Substitutions in a minibinder against UPF0102 protein HMPREF0183_1743

Our target is the Brevibacterium UPF0102 protein HMPREF0183_1743, with this sequence: MKRNQTLGALGEQFATDHLKGLGWHILDRNWRCRRGEIDIIARDGTSVVFVEVKTRNTVRAGHPLEHVSYFKMRTLRGLAIAWLSAQPEWVPEFRVDVIGIVWNSGQPVLTHVRNAQ

We start from this 68-residue minibinder: LEKEKKNLAQLKKFFALTKARYAALKEEMKRNGDTSEASKEKLARIKENIDEMEELIKEEEEYIRRNQ

A model of the two together, with the target as the first chain:
Amino acid sequence: MKRNQTLGALGEQFATDHLKGLGWHILDRNWRCRRGEIDIIARDGTSVVFVEVKTRNTVRAGHPLEHVSYFKMRTLRGLAIAWLSAQPEWVPEFRVDVIGIVWNSGQPVLTHVRNAQ
Amino acid sequence: LEKEKKNLAQLKKFFALTKARYAALKEEMKRNGDTSEASKEKLARIKENIDEMEELIKEEEEYIRRNQ
């Protein structure tokens, strides 16, 4: 196996580059606290966006977004609020997004679900 | 633990501001007769955030109490 990075790390970087290409500002990556972690935190205009990235190298087990559970999304919202409460200024709007990436031997295919539940 | 107490104080301030925003938007919609789906969706999202903030505040208060 000649991989220097995990598939997840590659997918997360690809998602980061995609968001930068949209003009978003990356505020943090792989932020951790005692409750868990958030993959990407970014600003899209006046909104802070908390992004979960799911990457797979095949669609055989289903699309990566098919396994984003209600409990995972609720956990992400709690983490988002924890991050916001640690910032020096009040941020009036936030949302949680999910990015699914299918990355086999060709070009990765990215699906961006805005304001996921 | 000092950091957790500071973060909780900021969370409570944000909670109060968000509740005030919710109440103001709700009253503005009533005053203007605004029944648009966009405004209803915005109001619902703010309410969800308020509920989650309240739950997080309770959890943080318990954590701090147990670790003092």

All structures and binding changes here are computed predictions, not laboratory measurements.

We begin with E48R, in the binder's second helix, and predicted binding is stronger. The starting design has no reliable placement on the target, whereas this variant settles with R48 lying against target R77. Two positive charges make surprising neighbours, but arginines can stack their flat ends, which may offset the repulsion. This becomes our working design.

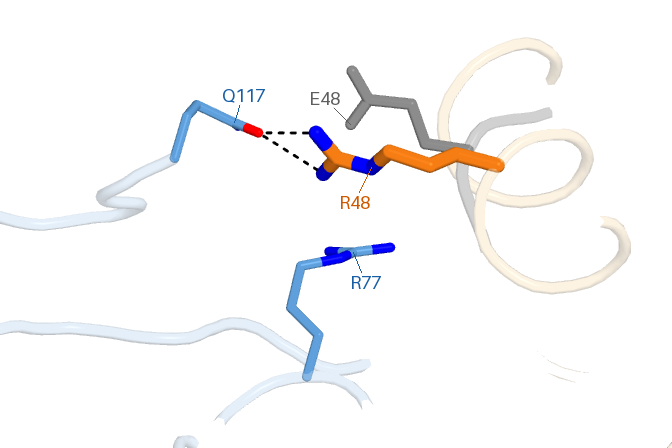
Binder substitution E48R is shown near target R77 and Q117, with the old side chain gray, the new one orange and target residues blue. Throughout, dashed lines are the polar contacts of just the one model drawn; the text counts only contacts that most of the models share.

Round two tries F14S, in the first helix, and it ranks lower. The phenylalanine rests against target I81, L84, S85 and W90, a largely hydrophobic patch. With a small, polar serine there, the binder's placement becomes uncertain, so we keep F14.

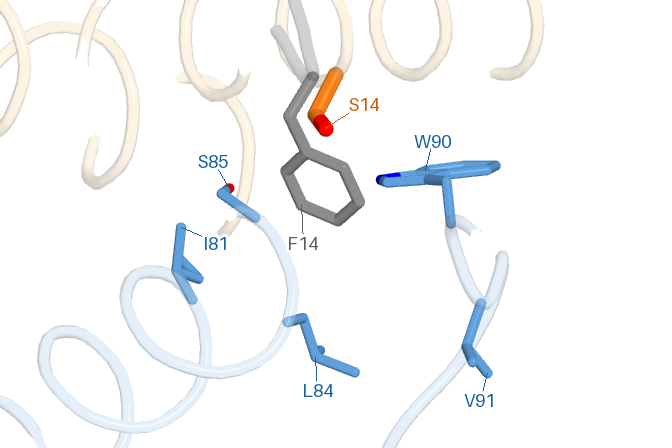
Here is F14S, with target I81, L84, S85 and W90.

Now pair F14S with Q10N, one turn away, and predicted binding is essentially unchanged. Binder position 10 only grazes target S85 and A86 with either amide, and S14 retains just W90. These contacts don't explain why serine is tolerated this time. Neither substitution is kept.

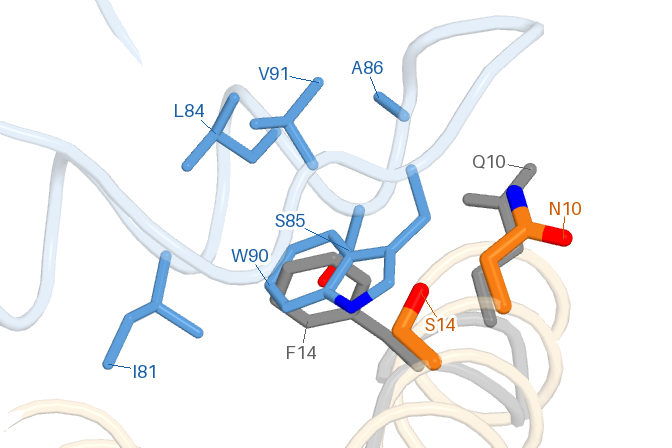
F14S and Q10N appear beside target I81, L84, S85, A86 and W90.

In round four, Q10Y underperforms badly in silico. The glutamine skims target S85 and A86, while the tyrosine variant has no dependable pose. Perhaps this edge accommodates a slim amide more easily than a bulky ring. Q10 stays.

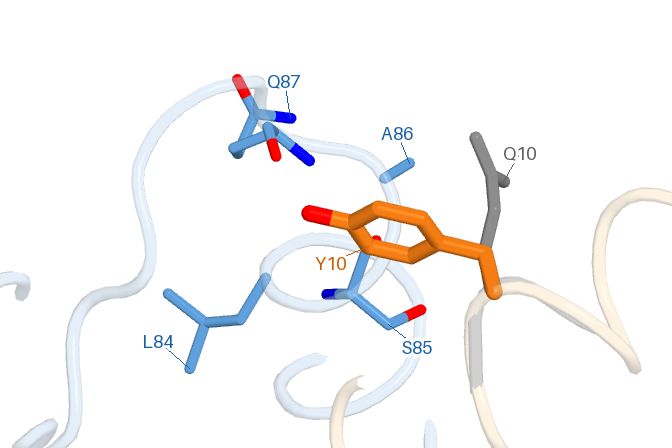
The Q10Y variant is laid onto the earlier design's pose, near target S85, A86 and Q87.

With R48D, predicted binding is weaker. The short aspartate hardly reaches target R77, and binder E52 loses its salt bridge to that residue. Binder R21 also leaves target W90, although Q10 gains hydrogen bonds to the target backbone. Arginine has now ranked above both acids here, suggesting that its packing matters more than an opposite charge. We retain R48.

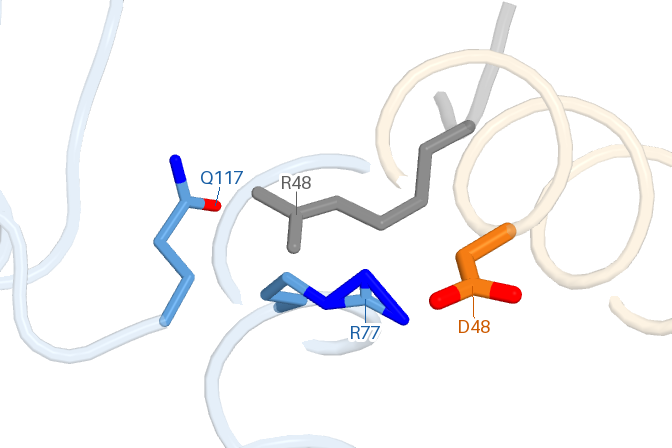
R48D is drawn with target R77 and Q117.

Round six, F14Q, ranks about level with the working design. Of the ring's partners, glutamine keeps only target W90. Elsewhere, binder N7, Q10 and M53 gain packing while L17, R21 and E60 lose contacts, so the changes may cancel. We stay with phenylalanine.

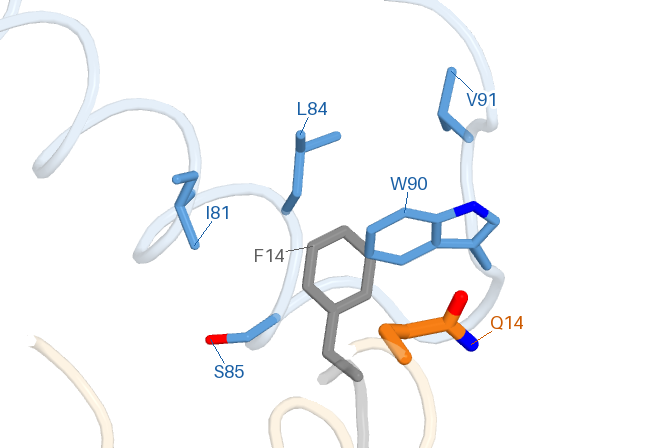
F14Q is shown among target I81, L84, S85 and W90.

Next come R21F and E52D together, and predicted binding is much stronger. In the first helix, F21 keeps the arginine's contact with target W90 and adds P92, both natural partners for an aromatic ring. In the second, D52 preserves the salt bridge to target R77 but gives up the glutamate's packing. Binder R45 also gains a salt bridge to target E93. We can't divide the credit, and both substitutions go forward.

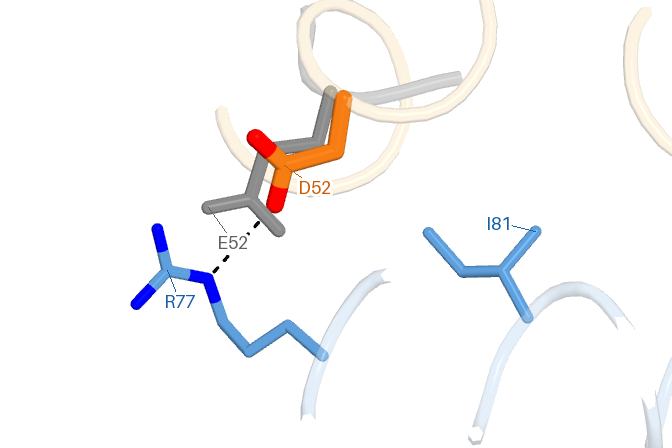
E52D is shown with target R77 and I81.

Round eight combines F14L with E60D, and the pair ranks lower. Leucine touches the same target residues as phenylalanine, L84, S85 and W90, and either acid at binder position 60 bridges to target R34 and R35. The contacts offer no clear reason for the drop, and we set the pair aside.

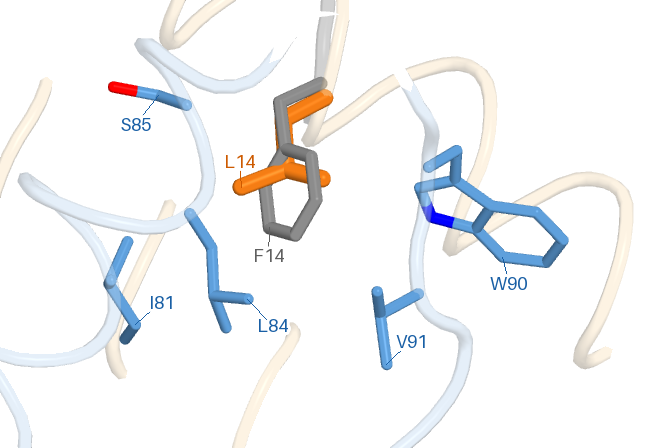
F14L appears with target L84, S85 and W90.

What about E60D alone? It outperforms the working design in silico. The shorter acid, late in the second helix, still pairs with target loop residues R34 and R35. Binder I46 now meets target E93, and the backbone of binder L56 hydrogen-bonds to target R35, perhaps because the helix sits closer. We adopt D60, and the comparison points to F14L as the liability in round eight.

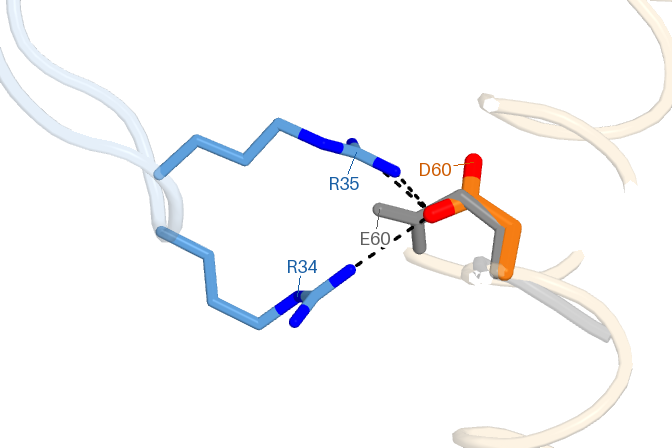
Here E60D is drawn beside target R34 and R35.

Round ten brings K42R and L56R, both in the second helix, and predicted binding is stronger. Where lysine simply lies against target E93, R42 adds a salt bridge. L56 contacts target R35, G78 and I81; its replacement hydrogen-bonds to the G78 backbone and lies along I81 and A82, despite the nearby positive charge of R35. The binder's first helix gains contacts through N7, Q10 and L11, while salt bridges from binder R45 to target E93 and binder D60 to target R34 disappear. Both arginines are carried forward, their separate contributions unknown.

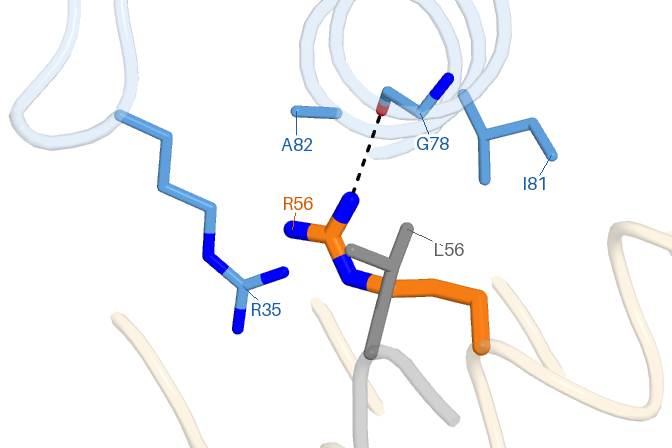
L56R is shown with target R35, G78, I81 and A82.

When R45T and N49W go in together, the design ranks far lower. Binder N49 hydrogen-bonds to target R77 and the backbone of F94, in a strand. Tryptophan exchanges those bonds for broad packing across the target's helix and strand, while binder position 45 switches from target N115 to Q117. The pose shifts, and binder N7, Q10 and L11 lose contacts. Losing the asparagine's bonds may contribute, but neither substitution is isolated. We discard both.

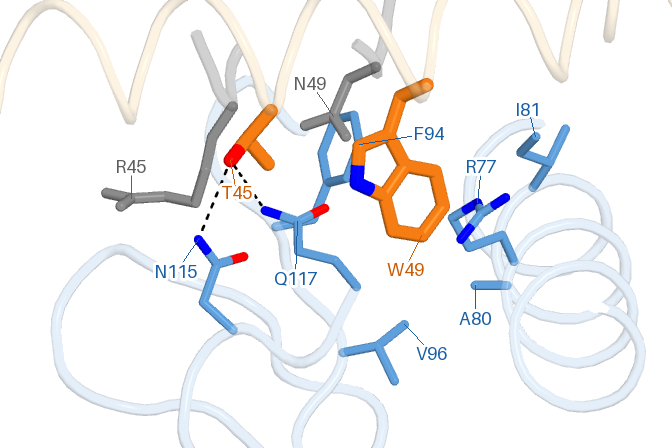
N49W and R45T appear with target R77, I81, F94, N115 and Q117.

In round twelve, F14L with R56W makes predicted binding much weaker. The leucine holds only target L84, dropping S85, E89 and W90. The tryptophan leans on target R35 and G78 without the arginine's hydrogen bond to the backbone. Both helices thus give up contacts, either loss could matter, and the working design stands.

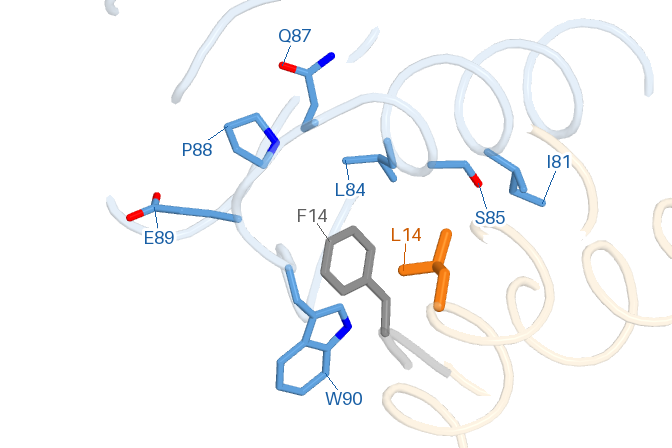
F14L is drawn among target L84, S85, E89 and W90.

Y63T, near the end of the second helix, underperforms by a wide margin in silico. The tyrosine only brushes target R34, and threonine makes no consistent contact, so direct contacts hardly explain the size of the effect. Binder E4 does lose its salt bridge to R34, and binder F14 leaves target S85. The ring may help position the helices, and we keep it.

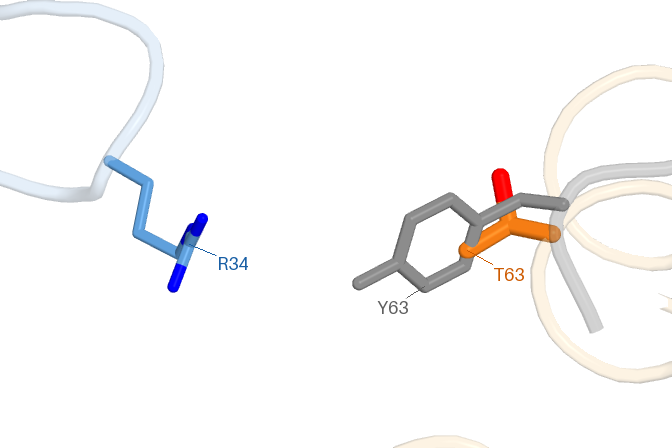
Y63T is shown next to target R34.

Round fourteen pairs T18V with R45P, and it ranks far lower. Valine lacks the hydroxyl through which binder T18 bonds to target W90, and it touches target P92 instead. Proline still meets target N115, but tends to distort a helix. Contacts along the first helix also rearrange, with losses at N7, Q10 and L11. Either substitution could be responsible, and neither goes forward.

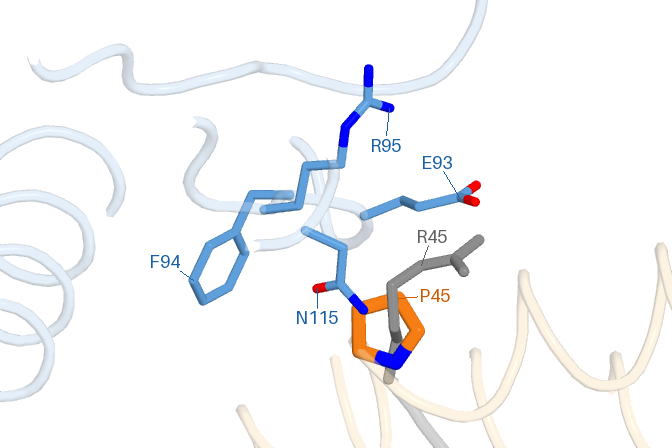
R45P appears beside target E93, F94, R95 and N115.

With R45H and E55Y, predicted binding stays about the same. Where arginine rests against target N115, histidine hydrogen-bonds to it and to the target's F94 backbone, and touches R95. The tyrosine, meanwhile, forfeits a salt bridge to target R74 and finds no lasting partner, and binder R56 loses its bond to target G78. Gains and losses plausibly balance, and we leave the working design alone.

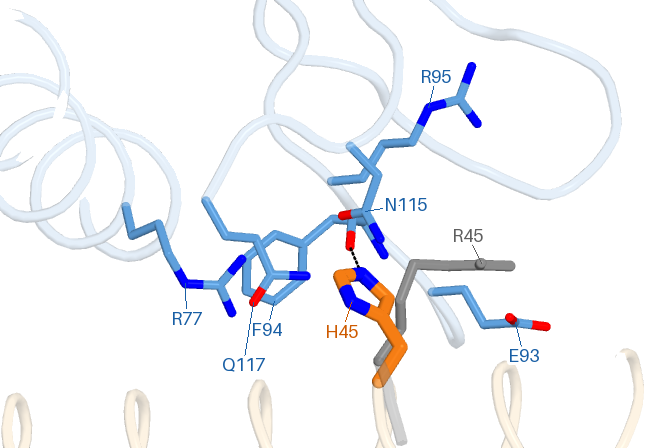
R45H is drawn with target F94, R95 and N115.

Round sixteen tries N7A and N49L, and predicted binding is much weaker. Alanine loses the asparagine's contacts with target S85 and A86. Leucine nestles against target I81, P92 and F94, but its side chain cannot make the hydrogen bonds of binder N49. As in round eleven, extra packing may be a poor exchange for those bonds, though again a second substitution clouds the reading. We keep both asparagines.

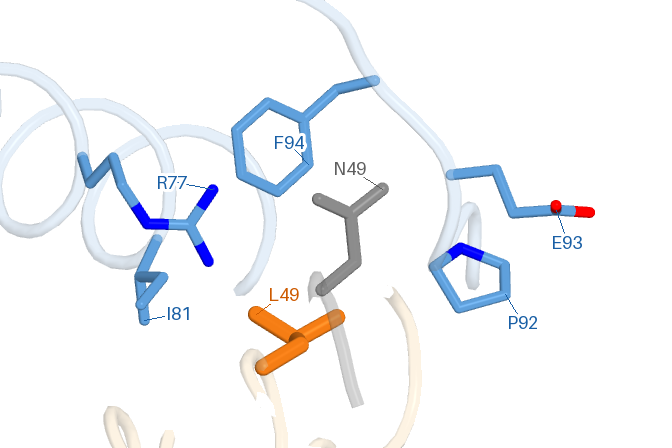
N49L is shown among target R77, I81, P92 and F94.

The best design overall, then, is the one from round ten, carrying R21F, K42R, E48R, E52D, L56R and E60D. It ranks far higher than the start, with a confidently predicted interface, and this is its sequence: LEKEKKNLAQLKKFFALTKAFYAALKEEMKRNGDTSEASKERLARIKRNIDDMEERIKEDEEYIRRNQ

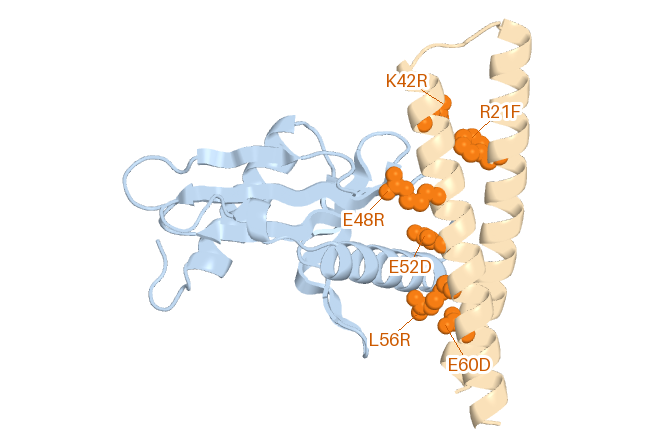
The whole final complex shows the target in pale blue and the binder in pale orange, with side chains that differ from the start as orange spheres.

So what does this target want from a binder? Around target W90 and its hydrophobic neighbours, the predictions favor phenylalanines at binder positions 14 and 21, with a hydrogen-bonding threonine at 18. Position 14 follows no simple rule: glutamine is tolerated, serine gives mixed results, and leucine ranks lower.

Along the second helix, they favor short acids at 52 and 60, facing target R77 and R35, and arginines at 42, 48 and 56, reaching target E93, R77 and the G78 backbone. A small hydrogen-bonding amide seems to suit position 49. Among the adopted substitutions, only E48R and E60D show their predicted benefit alone.

The predictions argue against an acid at binder position 48, tyrosine at 10, and trimming Y63 to threonine. Less certainly, because the evidence comes from pairs, they also disfavor hydrophobic replacements at 49, tryptophan at 56, and proline within the second helix.